User: The target is a lysozyme inhibitor LprI family protein from Enterobacterales, possibly just one domain: MKKILVFLLVMSPAAYVSASECGDAMTQSAMNECVLKEYKASDKTLNQTYREVFKHTEGDQRKLLKAAQNAWIGYRDSDCKFQSYRSGEGAVRPMNMALCLKEKTIQRTTELKKMLDCPEGDVSCPI
The starting binder is a nanobody: QVQLVESGGGLVQAGGSLRLSCAASGFTISGAFAYWYRQAPGKEREWVAAISASGTKTRYADSVKGRFTISRDNAKNTVYLQMNSLKPEDTAVYYCNVLKQVRRHYYVEYWGQGTQVTVSA

Structure prediction before any mutation:
């Protein structure tokens, strides 16, 4: 059954961790839509990860987690406005904004995931 | 001294060919998206062709498909538009446009000044 072993001839493009689907966008508008879609996907993954961490908290710790996440959202949005300020007045600014938002969202997701991967008894882990 | 400069435009009879060049200076086009646009008198600027950042994919407006070919030569830091079977309707100023990632998650857009193409009947 050789066809089952055509293993990734499709070798799906080392469609890398980067914005691979956006590499083929053929207009500025298409690029903006693609990057925005990638950001929304990263935000969904963040929310899923946050809910998993949330399940491991209760009482005052849970309140602190919510407060930290809300503060982080405020930081993300404000810093990305700052970082994209000099992109000019054109369509590139929303693209750079969405790229910034995506990068920070992925980084926060990584931070939260590390809390879930802590070895039993590791006192450096908050949960 | 960052700029894109188009050249190769001119007057040509219908059915003829022209090759436009778009030379970049002050930055490299390697890994950048590149586009050609055109603007006829009294009309809005319209997209003509695109080449992906990897250089492996090209796309064309329906009005030029099969007649125009976009390409790039990263060693010469230049984007090309080969225009064959030219028609009077192709008369326009042709603009080169490059979308370059200049750092992680940040792009800058560059435009050339344009080159005139005139196709006589």
């Amino acid at each position: 059954m050789k066809k089952i072993l055509v293993f990734l001839l499709v070798m799906s493009p080392a469609a890398y961790v980067s914005a691979s689907e956006c590499g083929d966008a053929m207009t500025q508008s298409a690029m903006n839509e693609c990057v925005l879609k990638e950001y929304k996907a990263s935000d969904k993954t963040l929310n899923q990860t946050y809910r998993e961490v949330f399940k491991h908290t209760e009482g005052d710790q849970r309140k602190l987690l919510k407060a930290a996440q809300n503060a982080w959202i405020g930081y993300r949005d404000s810093d990305c406005k700052f970082q994209s300020y000099r992109s000019g007045e054109g369509a590139v600014r929303p693209m750079n904004m969405a790229l910034c938002l995506k990068e920070k969202t992925i980084q926060r997701t990584t931070e939260l995931k590390k809390m879930l991967d802590c070895p039993e008894g590791d006192v450096s882990c908050p949960i | 001294q960052v700029q894109l400069v188009e050249s190769g435009g001119g007057l040509v009879q219908a059915g003829g060919s022209l090759r436009l060049s778009c030379a970049a200076s002050g930055f490299t086009i390697s890994g950048a998206f590149a586009y050609w646009y055109r603007q006829a008198p009294g009309k809005e600027r319209e997209w003509v062709a695109a080449i992906s950042a990897s250089g492996t994919k090209t796309r064309y407006a329906d009005s030029v498909k099969g007649r125009f070919t976009i390409s790039r030569d990263n060693a010469k830091n230049t984007v090309y538009l080969q225009m064959n079977s030219l028609k009077p309707e192709d008369t326009a100023v042709y603009y080169c446009n490059v979308l370059k990632q200049v750092r992680r998650h940040y792009y800058v857009e560059y435009w050339g000044q344009g080159t005139q193409v005139t196709v006589s009947a």
Numbering each chain sequentially, with no antibody scheme, where does it sit?

Model: It covers a target loop, Asp24 to Thr27, and helical residues including Met31, Ser87, Val92, Met95, Asn96, Leu99 and Glu103. CDR1 and CDR2 meet the loop and Met31, while CDR3 lies along the helices. Both chains have a Leu99. Every structure and binding outcome here is computed, not measured.

User: Does changing the binder's Tyr35 to Phe, Tyr106 to Trp and Tyr107 to Arg improve binding?

Model: No, predicted binding declines. Originally, CDR3's Tyr106 hydrogen-bonds to target Ser87 and rests on Asn96, while Tyr107 lies against target Met95 and Leu99. CDR1's Tyr35 only grazes the loop. The mutant has no reliable pose, so the cause is unclear, though charged Arg seems ill suited to that hydrophobic patch.

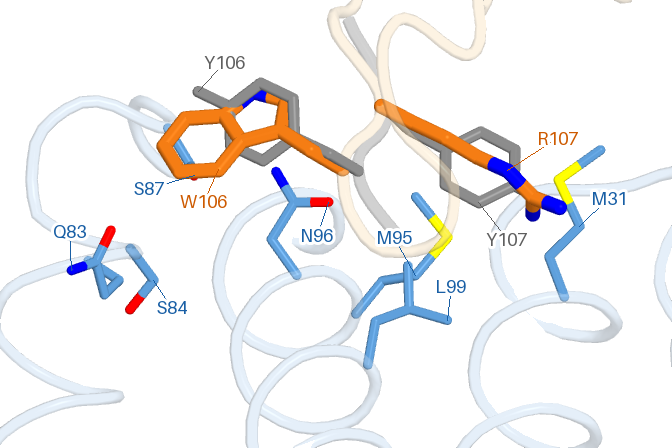
Tyr106 to Trp and Tyr107 to Arg near target Ser87, Met95, Asn96 and Leu99, with old side chains gray, new ones orange and target residues blue. In every panel, a dashed line is a polar contact in that particular model; the discussion ignores those that don't recur across predictions.

User: Does Glu109 to Ser help or hurt?

Model: It helps in the prediction, and this becomes the best design so far. Both side chains at this CDR3 position touch target Val92. A small, neutral residue probably sits more comfortably beside valine than a carboxylate, which prefers water.

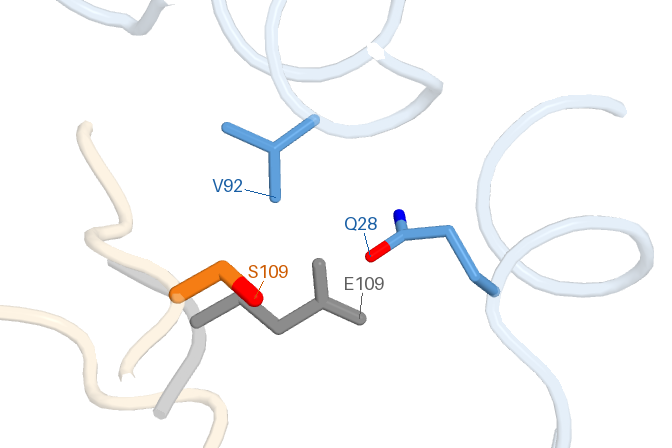
Glu109 to Ser near target Gln28 and Val92.

User: Is binding worse or better with Ser52 to Asn and Tyr106 to Gly?

Model: Worse, the prediction says. CDR2's Ser52 touches target Met26 beforehand, but the mutant cannot be placed with confidence. Gly lacks the ring and hydroxyl that Tyr106 offers target Asn96 and Ser87, a plausible cause, though the changes aren't separated.

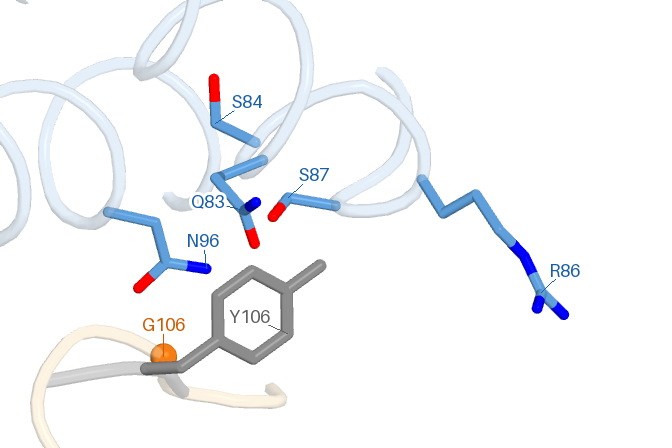
Tyr106 to Gly near target Ser87 and Asn96.

User: Do Thr58 to Gly and Leu99 to Tyr improve on the best design so far?

Model: No, predicted binding falls sharply. CDR2's Thr58 only brushes target Met26, whereas the binder's Leu99, in CDR3, nestles against target Met31 and Met95. No dependable pose emerges. Tyr may crowd those methionines, or Gly may loosen CDR2.

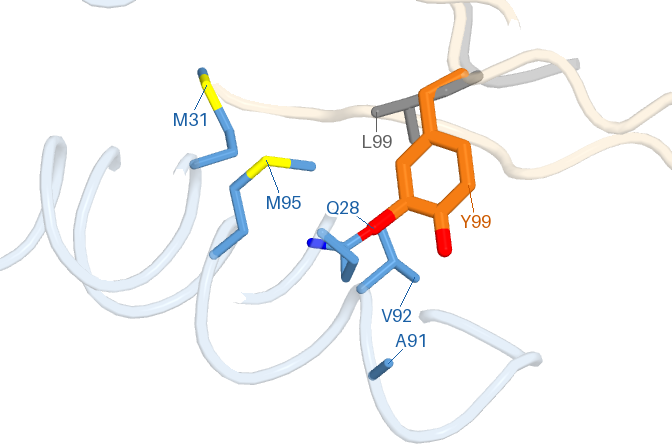
Binder Leu99 to Tyr near target Met31, Val92 and Met95.

User: Do Phe33 to Tyr and His105 to Asn help or hurt?

Model: They are predicted to help, and both carry forward. Either ring at CDR1 position 33 meets target Met31. In CDR3, His105 lies against target Leu99 and Glu103; Asn keeps the leucine contact and hydrogen-bonds to Glu103. That amide-to-carboxylate bond could explain the gain, though neither change is tested alone.

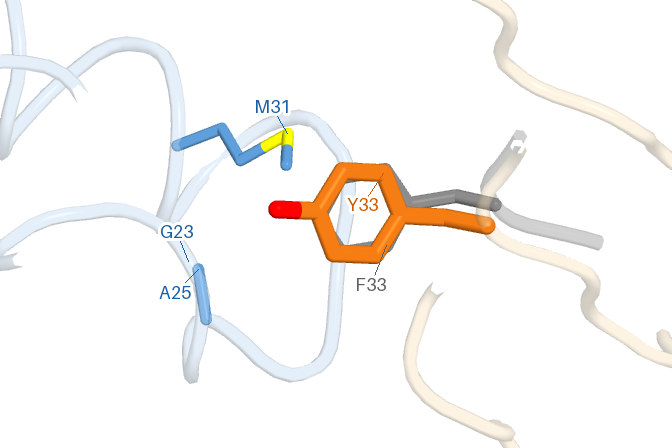
Phe33 to Tyr near target Gly23, Ala25 and Met31.

User: Does binding get worse or better with the binder's Leu99 to His?

Model: Much worse, according to the model. His gives up target Met31 and Met95, instead touching Val92 and hydrogen-bonding to Gln28. Binder Tyr106 also gains packing against target Ser87. With only one change, the inference is firmer: these new contacts don't replace leucine's hydrophobic fit against the methionines.

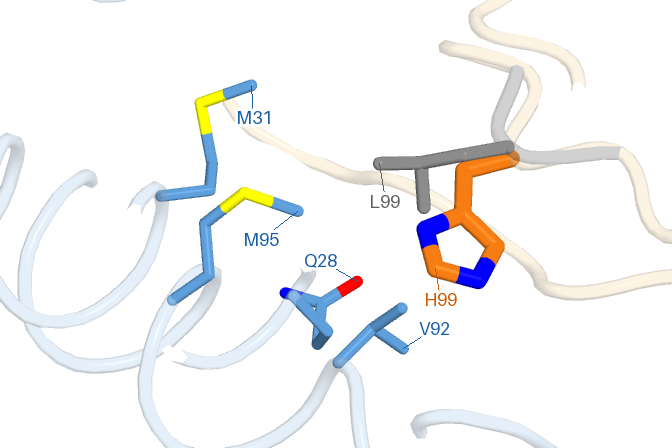
Binder Leu99 to His near target Gln28, Met31, Val92 and Met95.

User: Is binding improved by Arg59 to Met with Leu99 to Thr?

Model: No, it is expected to weaken. At CDR2 position 59, Met leans on target Met26 as Arg does. Thr99, shorter and more polar than Leu, loses target Met31 and Met95 and just skims Gln28 and Val92, making it the likelier cause.

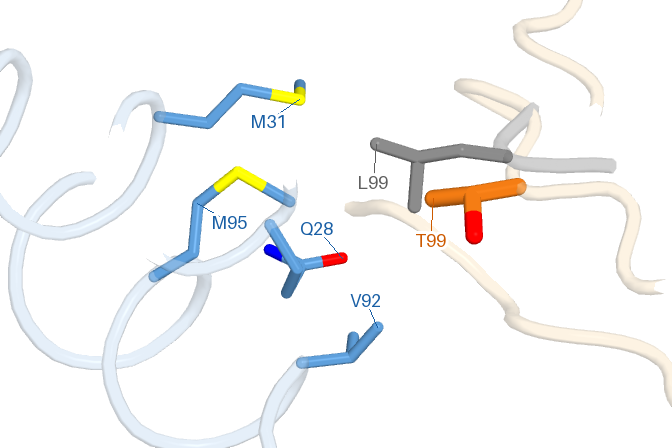
Binder Leu99 to Thr near target Gln28, Met31, Val92 and Met95.

User: Do Ala32 to Gly, Tyr33 to Phe and Ser52 to Asn help or hurt?

Model: They help in the model, giving a new best design so far. CDR1 position 32 has no lasting target contact either way. The restored Phe33 adds target Met26 to its Met31 contact, and Asn52 reaches Met26, which Ser52 no longer consistently touches. Binder Tyr35 also settles against target Thr27. Closer packing around the loop may be responsible. Asn52 is evidently tolerated, which points to Gly106 in the earlier pairing.

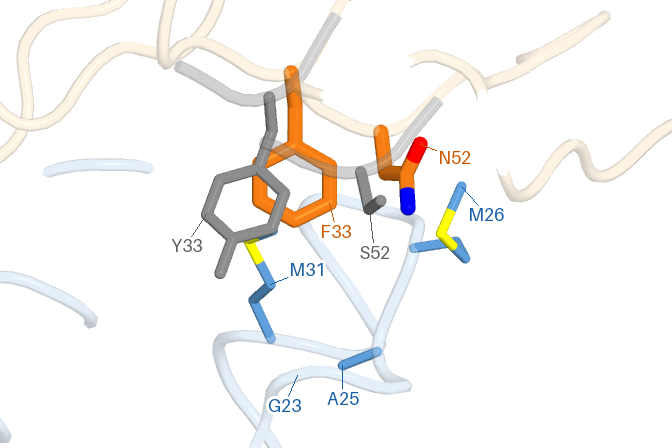
Tyr33 to Phe and Ser52 to Asn near target Met26 and Met31.

User: Is binding worse or better with Ala53 to Pro and Thr56 to Asp?

Model: Better, by prediction, so both stay. Neither CDR2 position has a persistent target contact before or after, so contacts don't explain it. Pro might stiffen the loop, but that is a guess.

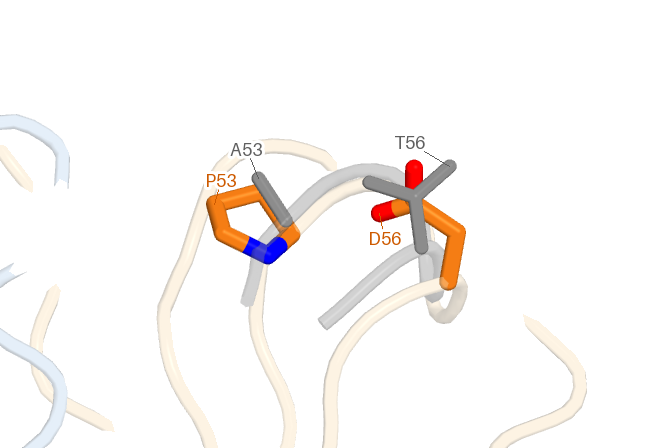
Ala53 to Pro and Thr56 to Asp, with no target residue close enough to draw.

User: Do Asn52 to Phe, Lys57 to Trp and Asn105 to Ile improve binding?

Model: No, predicted binding drops steeply, with no trustworthy pose. Beforehand, Asn52 and Lys57 in CDR2 touch target Met26, Lys57 forms a salt bridge with Asp24, and Asn105 hydrogen-bonds to Glu103. The hydrophobic replacements can supply neither polar link, and two large rings may crowd Met26.

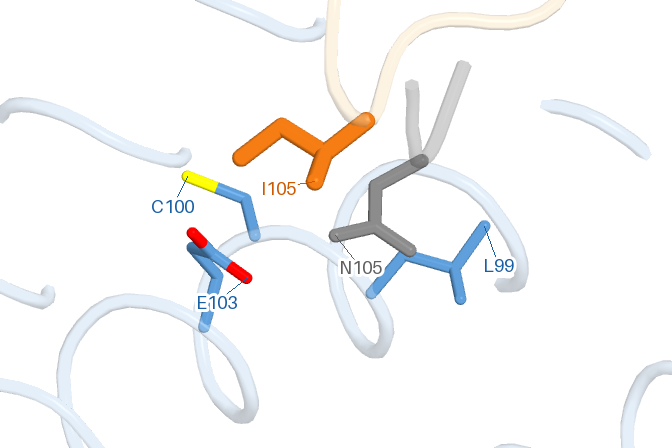
Asn105 to Ile near target Leu99, Cys100 and Glu103.

User: Do Lys57 to Ile and Tyr106 to Trp help or hurt?

Model: They hurt badly in the prediction. Ile57 still touches target Met26 and Trp106 still touches Asn96, but the Asp24 salt bridge and Ser87 hydrogen bond disappear. Packing alone seems insufficient, though which loss matters more is unknown.

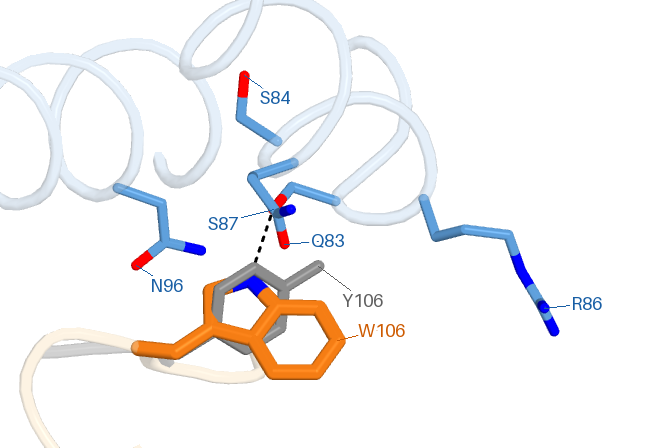
Tyr106 to Trp near target Ser87 and Asn96.

User: Is binding worse or better with Tyr35 to Asp and Leu99 to Ile?

Model: Worse, as modelled. Tyr35 now lies against target Met26 and Thr27 and hydrogen-bonds to Met26's backbone; the shorter Asp hardly reaches them. Ile99 trades target Met31, Val92 and Met95 for Gln28. Either change could be responsible, but Ile's shift suggests that shape matters alongside hydrophobicity.

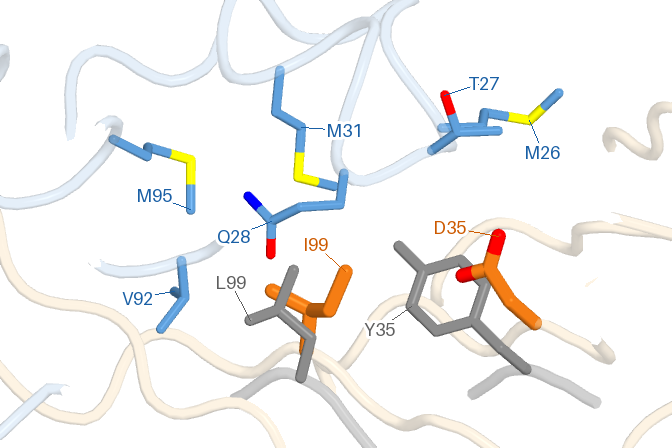
Binder Leu99 to Ile and Tyr35 to Asp near target Met26, Thr27, Gln28, Met31 and Met95.

User: Do Ala50 to Gly and Leu99 to Phe improve binding?

Model: No, computed binding is far weaker. CDR2 position 50 only grazes target Met26 either way. Phe99 keeps leucine's partners and adds target Gln28, while binder Arg104 and Asn105 gain packing against Glu103. However, the binder loses Tyr35's backbone hydrogen bond, Lys57's contact with Met26 and Ser109's with Val92. The larger ring may displace the binder, though Gly50 could contribute.

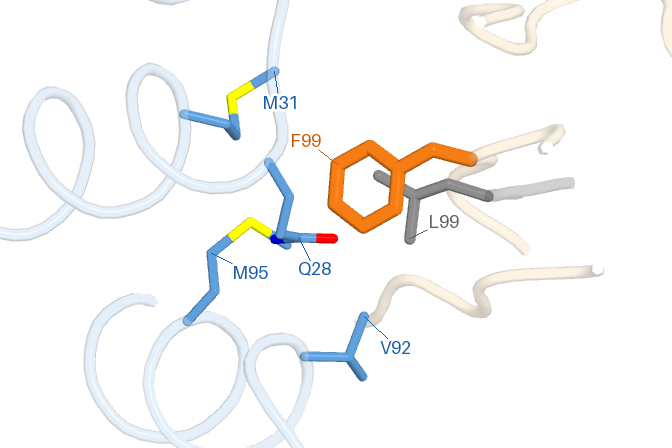
Binder Leu99 to Phe near target Gln28, Met31, Val92 and Met95.

User: Do Tyr35 to Ser and Ala50 to Ile help or hurt?

Model: They are predicted to hurt. Ile50 makes fuller contact with target Met26, but Ser35 loses hold of the loop, and the binder's framework Trp47 leaves target Thr27. The added packing apparently cannot offset these losses.

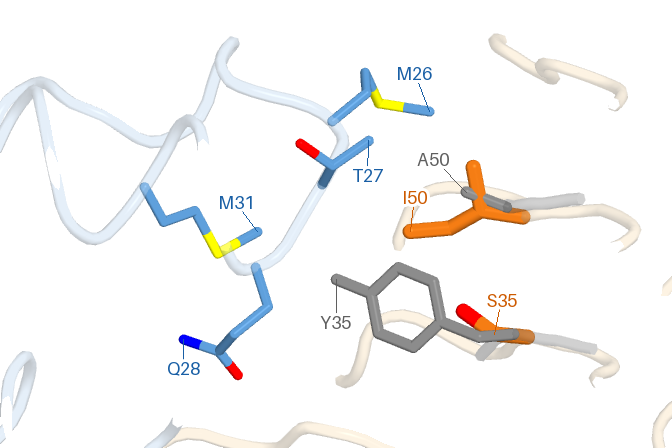
Tyr35 to Ser and Ala50 to Ile near target Met26 and Thr27.

User: Is binding worse or better with Tyr35 to Phe, Tyr106 to His and Tyr107 to Gln?

Model: Far worse, the model indicates. Phe35, lacking the hydroxyl, loses the bond to target Met26. His106 keeps target Asn96 but loses the Ser87 bond. Gln107 keeps Met95 and the backbone hydrogen bond to Asn96, but loses target Leu99. Elsewhere, binder Phe33 gains target Gly23 and Lys57 slips off Met26. The losses may add up.

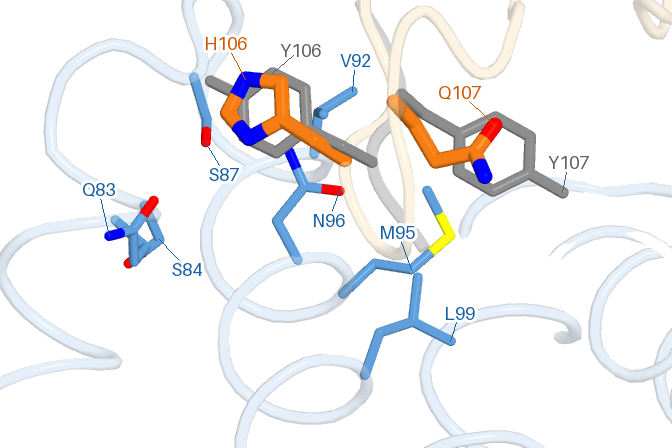
Tyr107 to Gln and Tyr106 to His near target Ser87, Met95, Asn96 and Leu99.

User: Which design is best overall?

Model: The one carrying Ala32 to Gly, Ser52 to Asn, Ala53 to Pro, Thr56 to Asp, His105 to Asn and Glu109 to Ser. Its modelled interface is confident, and its predicted binding far exceeds the starting design's: QVQLVESGGGLVQAGGSLRLSCAASGFTISGGFAYWYRQAPGKEREWVAAINPSGDKTRYADSVKGRFTISRDNAKNTVYLQMNSLKPEDTAVYYCNVLKQVRRNYYVSYWGQGTQVTVSA

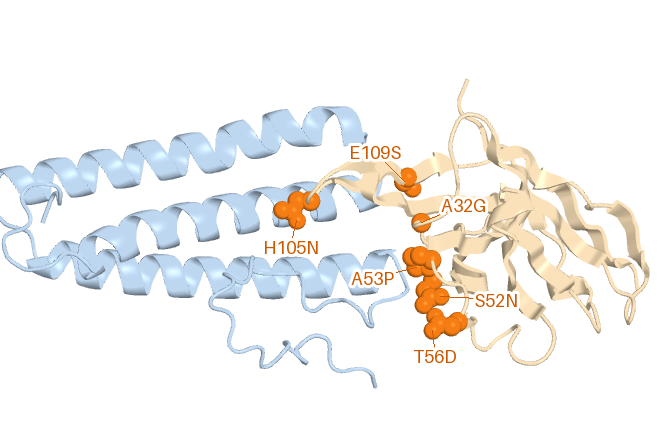
The final complex, with the target pale blue, the binder pale orange and side chains that differ from the start as orange spheres.

User: What does this target want from a binder?

Model: The predictions favor Leu at binder position 99, against target Met31, Val92 and Met95. Every mutant replacing it fares worse, although only His is tested alone.

At the target loop, they favor Phe33 and Asn52 against Met26, Tyr35 bonding to its backbone, and a positive Lys57 opposite Asp24. Along the helices, they favor Arg104 and Asn105 as polar partners for Glu103, Tyr106 bonding to Ser87, Tyr107 covering Met95 and target Leu99, and small, neutral Ser109 beside Val92. Most of these preferences rest on combined changes or modelled contacts.

They argue against polar, bulkier or differently branched residues at binder position 99, replacing the three interface tyrosines, and trading salt bridges or hydrogen bonds for hydrophobic bulk.